Mutations in a nanobody designed against a Toprim domain-containing protein

The target was a Toprim domain-containing protein from Bacillota, with the sequence: MRGSDKRYAFSLPANGDNTELHLFESAIDLLSYCTLAQLQGKDWRQVHLLSLAGIHGPAADKDESAIPVALLSYLNCYPQIQRLALHLDNDEPGRLAAAMIQQQLGQTYSTVNAPPARKDVNDDLMVYRKQREAASR

The starting nanobody, numbered sequentially along its chain, was: QVQLQESGGGLVQAGGSLRLSCAASGYDVIYYLNGWYRQAPGKEREFVAAIIVGGKLKYADSVKGRFTISRDNAKNTVYLQMNSLKPEDTAVYYCAASRRYSGDPDYWGQGTQVTVSS

Folding the sequences together gives this model.
């Protein structure tokens, strides 16, 4: 899989036969989630992690009702997945994309919308790190 | 350029079997929902079978238990194995690809004729 090919978006497969997939808008958000999980004593290797190589990228489907290519590809490669957790950006485009994914896939998969508290997961990591620094003084 | 090419149609006696193939080019079949539809003379095109997200299979009630849809990702090809064929299965069969569950598929093949004689 080529690292720059948008159809083969960045992912970290779960250990074993785990059935849960977590979705992010970018590789940075995905890796920030892993860092947050590590800092909170959670094992991020127990779930599948997938970046949706841009919801509005140049090569992305212009049909807003279409299931993202990266998501279709991943689910077809990992048929054991049963649950989706959506960590798309906390802005209007991210919320609309999450709602579309839940509408299209909610009859086939258990879905939960879990957006970041700030604009994206990376921002949540930065806030968490600042809070930990202040608490340790 | 996206192309879907059906093959494997023909004339067969009732009770017989046929295997249809849909060779895709210009895209990988794993990025789409893959389906088969059919249209009998004077009738509307109707759903037959699909591979939906996650590799799950759906069939029209009229073909369930007799038809099997499958996909070979390495060959970029979708198949329809049709067993226990009936005269009412006579139709032009089309393969299709879509990125959504609702609405018309994004791409269609040219169609292949299946004729089932009594």
């Amino acid at each position: 899989m080529r690292g720059s090919d948008k159809r083969y978006a960045f992912s970290l497969p779960a250990n074993g036969d785990n059935t849960e997939l977590h979705l992010f808008e970018s590789a940075i958000d995905l890796l920030s989630y892993c860092t947050l999980a590590q800092l909170q004593g959670k094992d991020w290797r127990q779930v599948h992690l997938l970046s949706l190589a841009g919801i509005h990228g140049p090569a992305a489907d212009k049909d807003e009702s279409a299931i993202p290519v990266a998501l279709l590809s991943y689910l077809n490669c990992y048929p054991q997945i049963q649950r989706l957790a959506l960590h798309l950006d906390n802005d209007e485009p991210g919320r609309l994309a999450a709602a579309m994914i839940q509408q299209q896939l909610g009859q086939t998969y258990s879905t939960v919308n879990a957006p970041p508290a700030r604009k994206d997961v990376n921002d949540d990591l930065m806030v968490y790190r600042k809070q930990r620094e202040a608490a340790s003084r | 350029q996206v192309q879907l090419q059906e093959s494997g149609g023909g004339l067969v006696q009732a009770g017989g079997s046929l295997r249809l193939s849909c060779a895709a080019s210009g895209y990988d079949v794993i990025y789409y929902l893959n389906g088969w539809y059919r249209q009998a003379p004077g009738k509307e095109r109707e759903f037959v079978a699909a591979i939906i997200v996650g590799g799950k299979l759906k069939y029209a009630d009229s073909v369930k238990g007799r038809f099997t849809i499958s996909r070979d990702n390495a060959k970029n090809t979708v198949y329809l194995q049709m067993n226990s064929l009936k005269p009412e299965d006579t139709a032009v069969y089309y393969c299709a690809a879509s990125r959504r569950y609702s609405g018309d598929p994004d791409y269609w093949g040219q169609g292949t004729q299946v004729t089932v004689s009594s």

All structures and binding effects described here were computed predictions, and none was measured.

The first mutant combined V29→I, I52→L and Y101→F, and the modeled complex suggested far looser binding than for the starting design, which remained the running best. Binder Y101, in CDR3, had rested against target Q104 and L105, while binder I52 only grazed the target and V29 made no lasting contact. The mutant could not be placed reliably. Losing the tyrosine hydroxyl may have mattered, as may reshaping the loops, but these effects could not be separated.

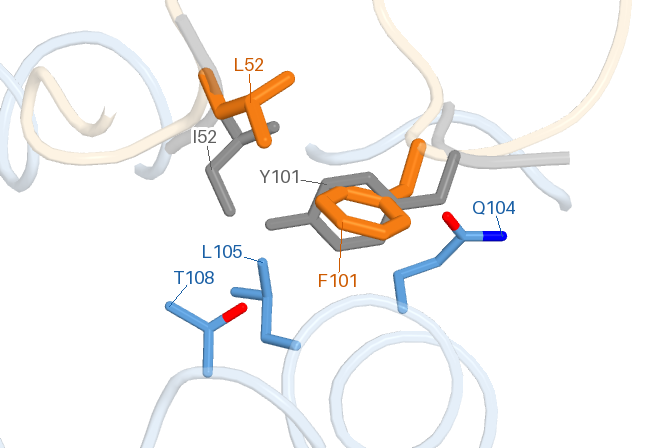
Binder Y101→F and I52→L near target Q104, L105 and T108, with old side chains in gray, new ones in orange and target residues in blue. Dashes in these pictures mark polar contacts in a single prediction; the description keeps to bonds found in a majority of the models.

With Y31→Q and L33→W, predicted binding deteriorated sharply versus the running best. The ring of binder Y31 had lain against target R7, V69 and S73, and binder L33 just reached target L72. No convincing complex emerged after mutation. Glutamine removed an aromatic surface and tryptophan added considerable bulk, either of which could have disturbed the seating of CDR1.

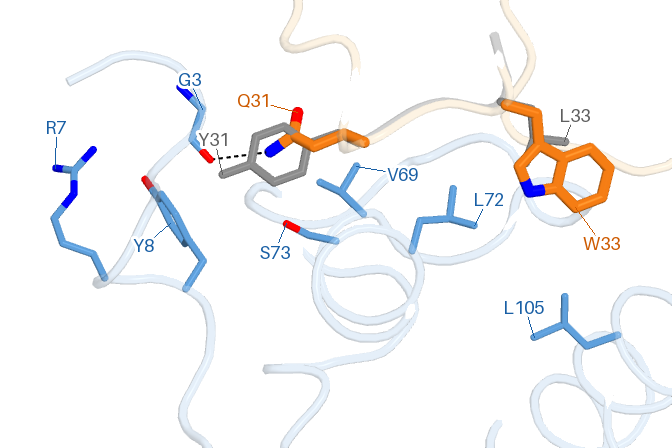
Binder Y31→Q and L33→W, with target residues including R7, V69, L72 and S73.

The binder with N34→D was expected to bind less avidly than the running best. Neither residue at this position touched the target consistently, yet binder R99 lost its salt bridge to target D61, while the backbone of binder G55 gained a hydrogen bond to target N76. The effect was presumably indirect, perhaps an influence of the new negative charge on CDR3.

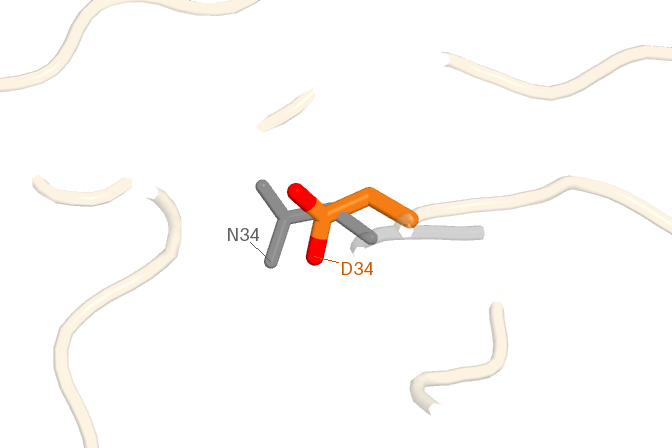
Binder N34→D, with no target residue close enough to be drawn.

As a result of R100→H and Y101→E, predicted affinity decreased. Binder position 100 exchanged a salt bridge with target D63 for hydrogen bonds to target D63 and S65 and packing against S65 and A66. Binder E101 kept the backbone hydrogen bond to target Q104 but lacked the ring's packing on Q104 and L105. The new contacts apparently failed to offset what the pair had removed.

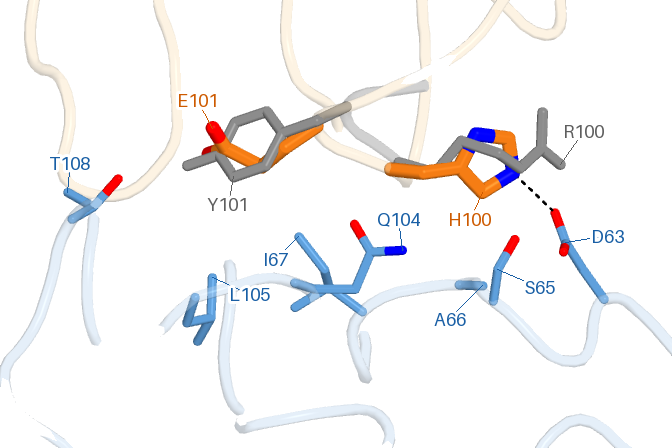
Binder R100→H and Y101→E, with target residues including D63, S65, A66, Q104 and L105.

Against the target, the Y31→R mutant was predicted to perform worse than the running best. The arginine still met target V69 but no longer R7 or S73, although binder I30 and G55 gained contacts with target N76. A flexible, positively charged chain was probably a poor substitute for a flat ring beside the target's own arginine.

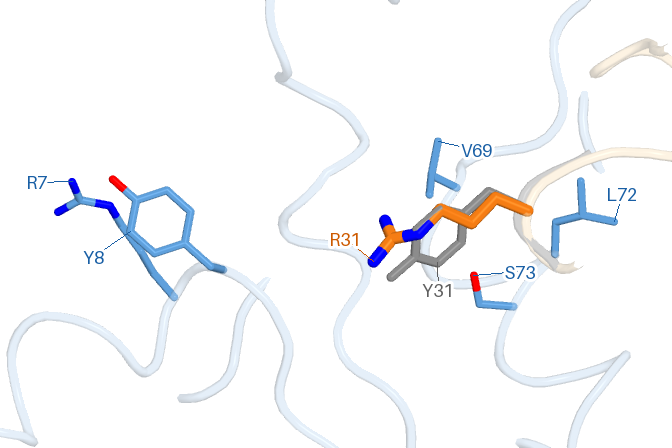
Binder Y31→R among target R7, Y8, V69, L72 and S73.

After I30→T, Y32→V and R100→S, modeled binding remained comparable, and the running best was retained. The nanobody shifted on the target: the backbones of binder residues 30 and 54 lost their hydrogen bonds to target N76, and binder V53 left target L72 and L75. Binder S100 bonded to target Q104 in place of the D63 salt bridge, and binder position 32 lost its marginal contact. New contacts from binder Y31 to target L72, and from binder K56 to target P79 and Y109, may have compensated.

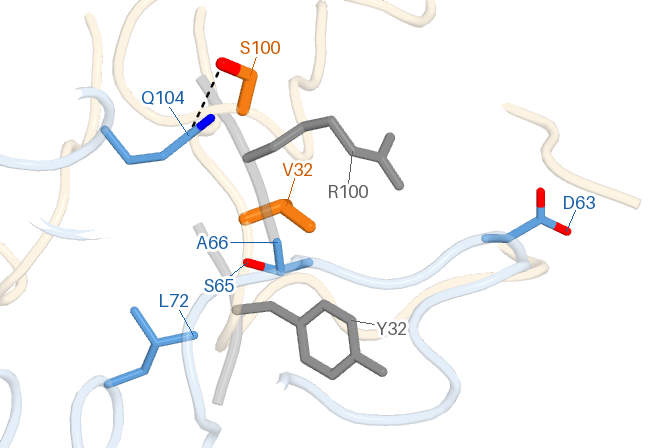
Binder R100→S and Y32→V, with target D63, S65, A66, L72 and Q104.

Modeling suggested that G54→R with Y101→H loosened binding greatly versus the running best. Binder G54 had hydrogen-bonded through its backbone to target N76, and binder Y101 had covered target Q104 and L105. The mutant had no dependable binding orientation. Glycine permits close approaches and turns that other residues resist, so arginine may have disrupted CDR2, though the smaller, more polar ring at 101 could also have contributed.

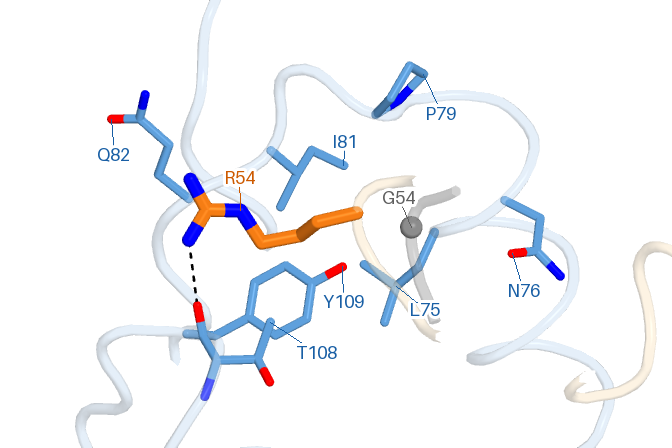
Binder G54→R, with target residues including L75, N76, P79 and Y109.

Next came D28→L, G54→M and R100→F: computed binding deteriorated severely versus the running best. Binder D28 had only brushed target R7, whereas binder G54 had bonded to target N76 and binder R100 had paired with target D63. The new contacts could not be established. Crowding at position 54 was again plausible, as was the cost of replacing charged residues with hydrophobic ones.

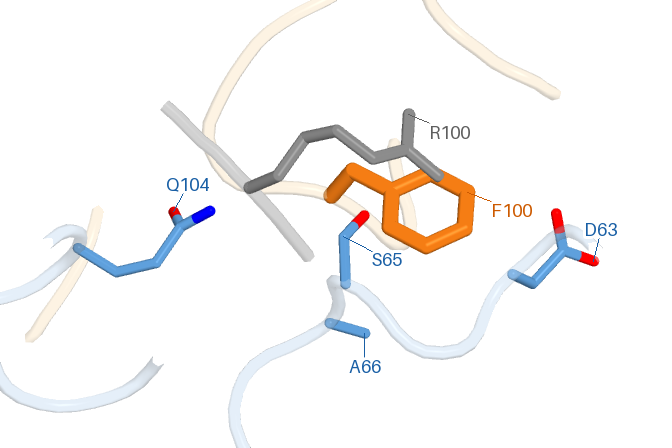
Binder R100→F beside target D63, S65, A66 and Q104.

The binder with Y31→N and G55→D was expected to bind about as avidly as the running best, which it did not replace. Binder N31 gave up the packing on target R7 but kept V69 and formed a hydrogen bond to S73. Binder D55 only skimmed target N76 and P79. Compared with the earlier arginine, this hinted that a compact polar residue could serve at 31 if it still engaged target V69 and S73.

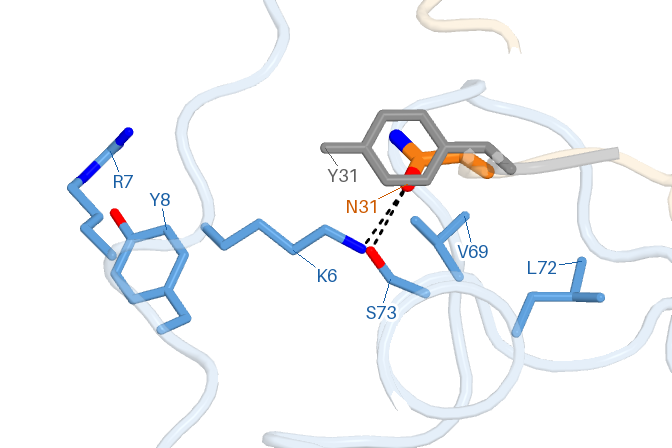
Binder Y31→N, with target residues including R7, V69 and S73.

As a result of D28→E, Y31→F and G54→F, predicted affinity decreased steeply. The mutations at 28 and 31 were conservative, preserving an acid near target R7 and a ring where tyrosine had met target R7, V69 and S73. Suspicion therefore fell on the loss of binder G54 beside target N76, although that mutation was not isolated and no trustworthy structure was obtained.

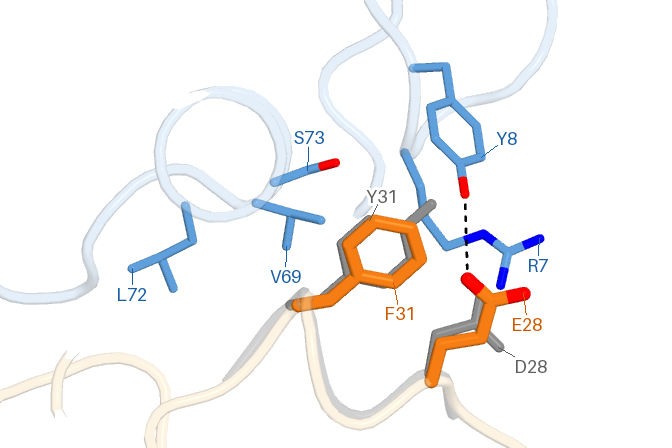
Binder Y31→F and D28→E, with target R7, Y8, V69, L72 and S73.

The mutant carrying R99→H and R100→Y performed far worse in the predictions than the running best. Binder R99 had formed a salt bridge with target D61, packed along target A66 and V69, and bonded backbone to backbone with target I67; binder R100 had paired with target D63. The mutant found no well-defined position. Removing both positive charges opposite this acidic loop, together with the reach of R99, was a likely cause.

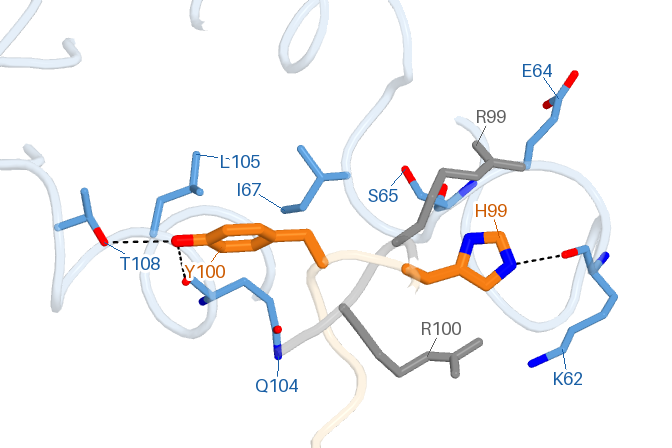
Binder R99→H and R100→Y, with target residues including K62, E64, S65 and I67.

After I30→T, Y31→H and K56→R, predicted binding improved, and this mutant became the running best. Binder T30 preserved the backbone hydrogen bond to target N76, and binder H31 stayed against target V69 and S73 while releasing R7. Where binder K56 had met only target T108, R56 also packed against target Y109 and hydrogen-bonded to it and to the backbone of I81. Arginine's broad, flat guanidinium group suits such contacts, but the gain could not be assigned to one mutation.

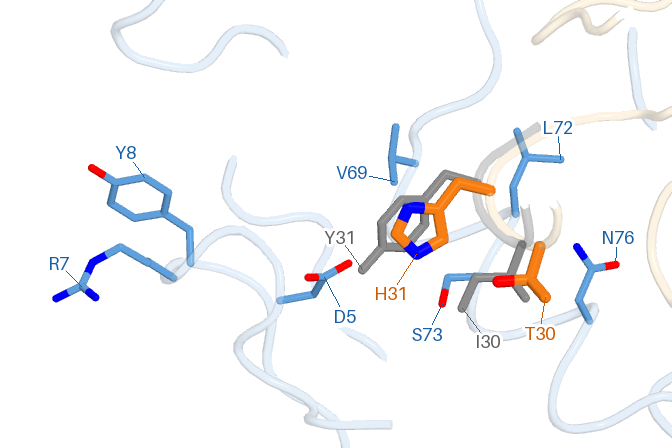
Binder Y31→H and I30→T, with target residues including R7, V69, S73 and N76.

The modeled complex suggested that D28→Y tightened binding versus the new running best, and it too was carried forward. The aspartate had made no persistent contact in this background, whereas the tyrosine lay against target K6 and R7. Binder H31 also gained a hydrogen bond to the backbone of target R7, though binder R56 stopped packing on target Y109. Aromatic rings sit well along lysine and arginine side chains, which probably allowed the interface to extend here.

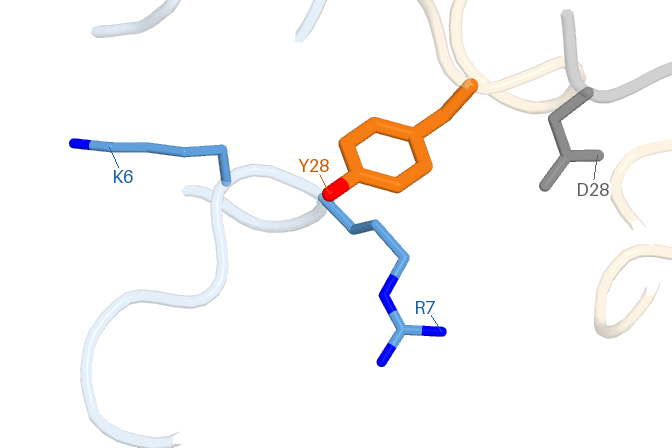
Binder D28→Y beside target K6 and R7.

With V53→P and R100→Y, predicted binding deteriorated drastically versus the running best. Binder V53 had occupied a largely hydrophobic patch formed by target L72, L75, L105, T108 and Y109, and binder R100 had by then bonded to the backbone of target K62. No reliable complex was found. Proline may have distorted CDR2 over that patch, although tyrosine at 100 had also appeared in an earlier, much weaker mutant.

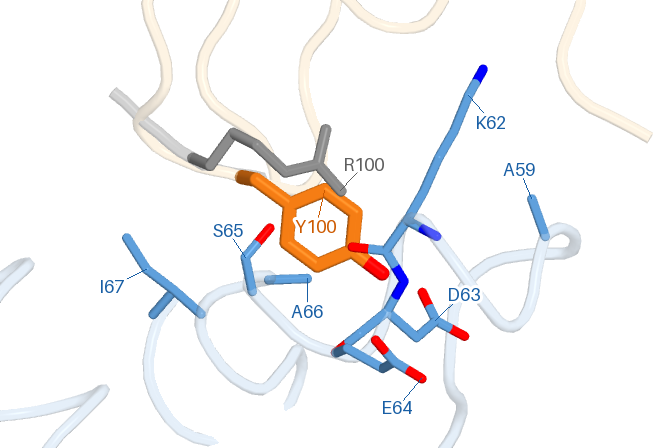
Binder R100→Y, with the mutant laid onto the earlier design's pose near target residues including K62, D63, S65 and A66.

The binder with R56→F alone was expected to bind far less avidly than the running best. The arginine had rested on target T108 and hydrogen-bonded to target Y109. Phenylalanine's rigid, uncharged side chain cannot form such a bond, which suggested a need for a long polar residue here, although the mutant's placement was too uncertain to confirm this.

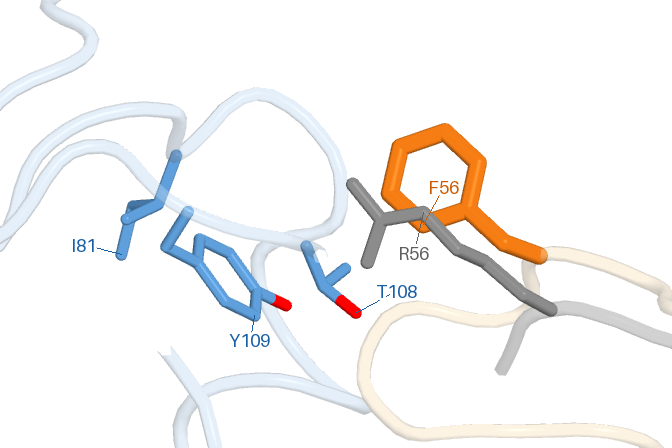
Binder R56→F near target I81, T108 and Y109.

As a result of L33→M and G55→Q, computed affinity increased, and both mutations entered the running best. Binder G55 had offered only a backbone hydrogen bond to target N76; Q55 bonded to that residue's backbone and packed against both it and target P79. Binder M33 stayed peripheral, lightly touching target I67 as well as L72. Elsewhere, binder R100 gained contact with target A66 and binder V53 lost target T108. Glutamine supplied the more visible change, but methionine could have contributed.

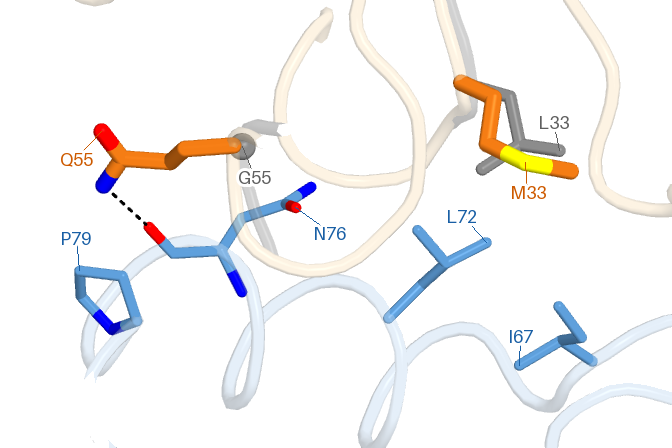
Binder G55→Q and L33→M, with target I67, L72, N76 and P79.

Against the target, the R56→H mutant was predicted to perform worse than the running best. Both residues packed on target T108, so the local contacts did not explain the result. Farther away, binder Q55 lost its hydrogen bond to target N76, binder V53 left target L105 and binder Y27 left target P58, while binder T30 gained contacts with target S73 and N76. The shorter side chain may have altered how the loops settled.

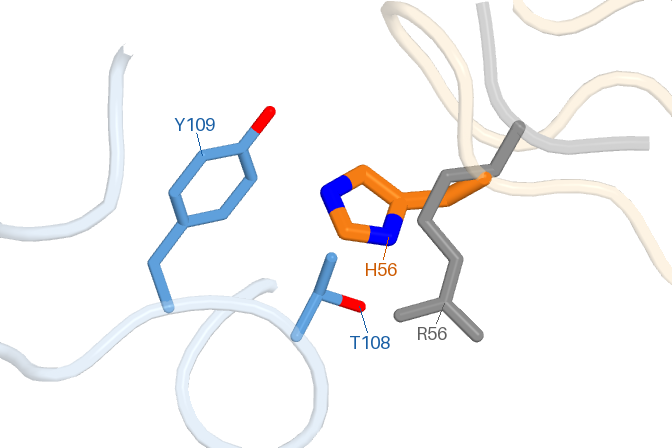
Binder R56→H beside target T108 and Y109.

After the reversions T30→I and H31→Y, modeled binding deteriorated relative to the running best. Binder I30 added packing on target N76, and binder Y31 covered target R7, V69 and S73 as histidine had, but without its hydrogen bond to the R7 backbone. Binder Y107 also lost hold of target D61, and binder R100 of target A66. The result supported T30 and H31 as a pair, possibly through histidine's ability to both pack and hydrogen-bond.

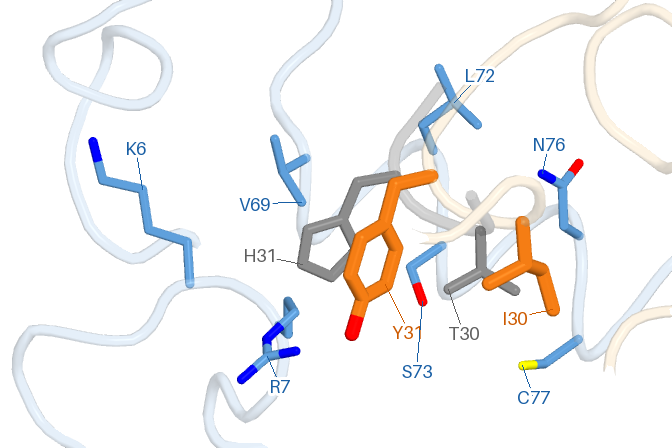
Binder H31→Y and T30→I, with target residues including R7, V69, S73 and N76.

The best design overall carried D28→Y, I30→T, Y31→H, L33→M, G55→Q and K56→R, and was predicted to bind far better than the starting design, with a confidently modeled interface. Its sequence was: QVQLQESGGGLVQAGGSLRLSCAASGYYVTHYMNGWYRQAPGKEREFVAAIIVGQRLKYADSVKGRFTISRDNAKNTVYLQMNSLKPEDTAVYYCAASRRYSGDPDYWGQGTQVTVSS

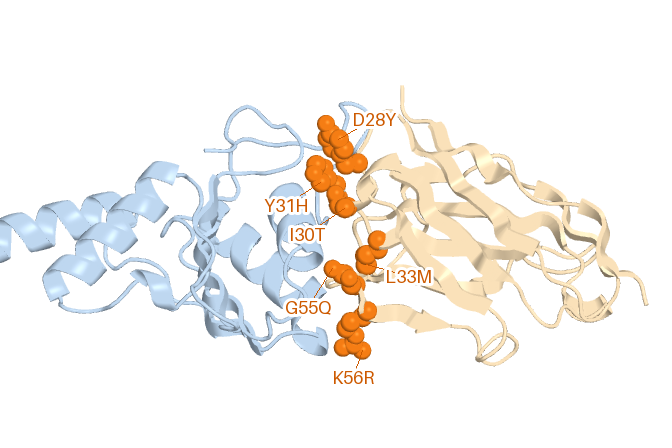
The whole final complex, with the target in pale blue, the binder in pale orange and side chains that differ from the start as orange spheres.

Taken together, the predictions favored a binder that engaged this target through all three loops. In CDR1, they favored an aromatic residue at 28 against target K6 and R7, and threonine at 30 paired with a compact, hydrogen-bonding ring at 31 against target R7, V69 and S73. In CDR2, the preferred arrangement placed hydrophobic V53 on target L72, L75, L105 and Y109, with a long basic residue at 56 beside target T108. Target N76 served as a polar anchor for the backbones of binder T30 and G54 and for glutamine at 55. In CDR3, arginine at 99 paired with target D61, which binder Y32 and Y107 also hydrogen-bonded, and tyrosine at 101 packed against target I67 and Q104. Binder V2 and Y27 covered target P58.

The predictions argued most directly against arginine at binder position 31, aspartate at 34, and phenylalanine or histidine at 56. Every mutant that replaced binder V53, G54, R99 or Y101 also fared worse, always alongside other mutations, so retaining these residues was the cautious reading. Binder R100 appeared less strictly required, since one mutant with serine there held its predicted affinity.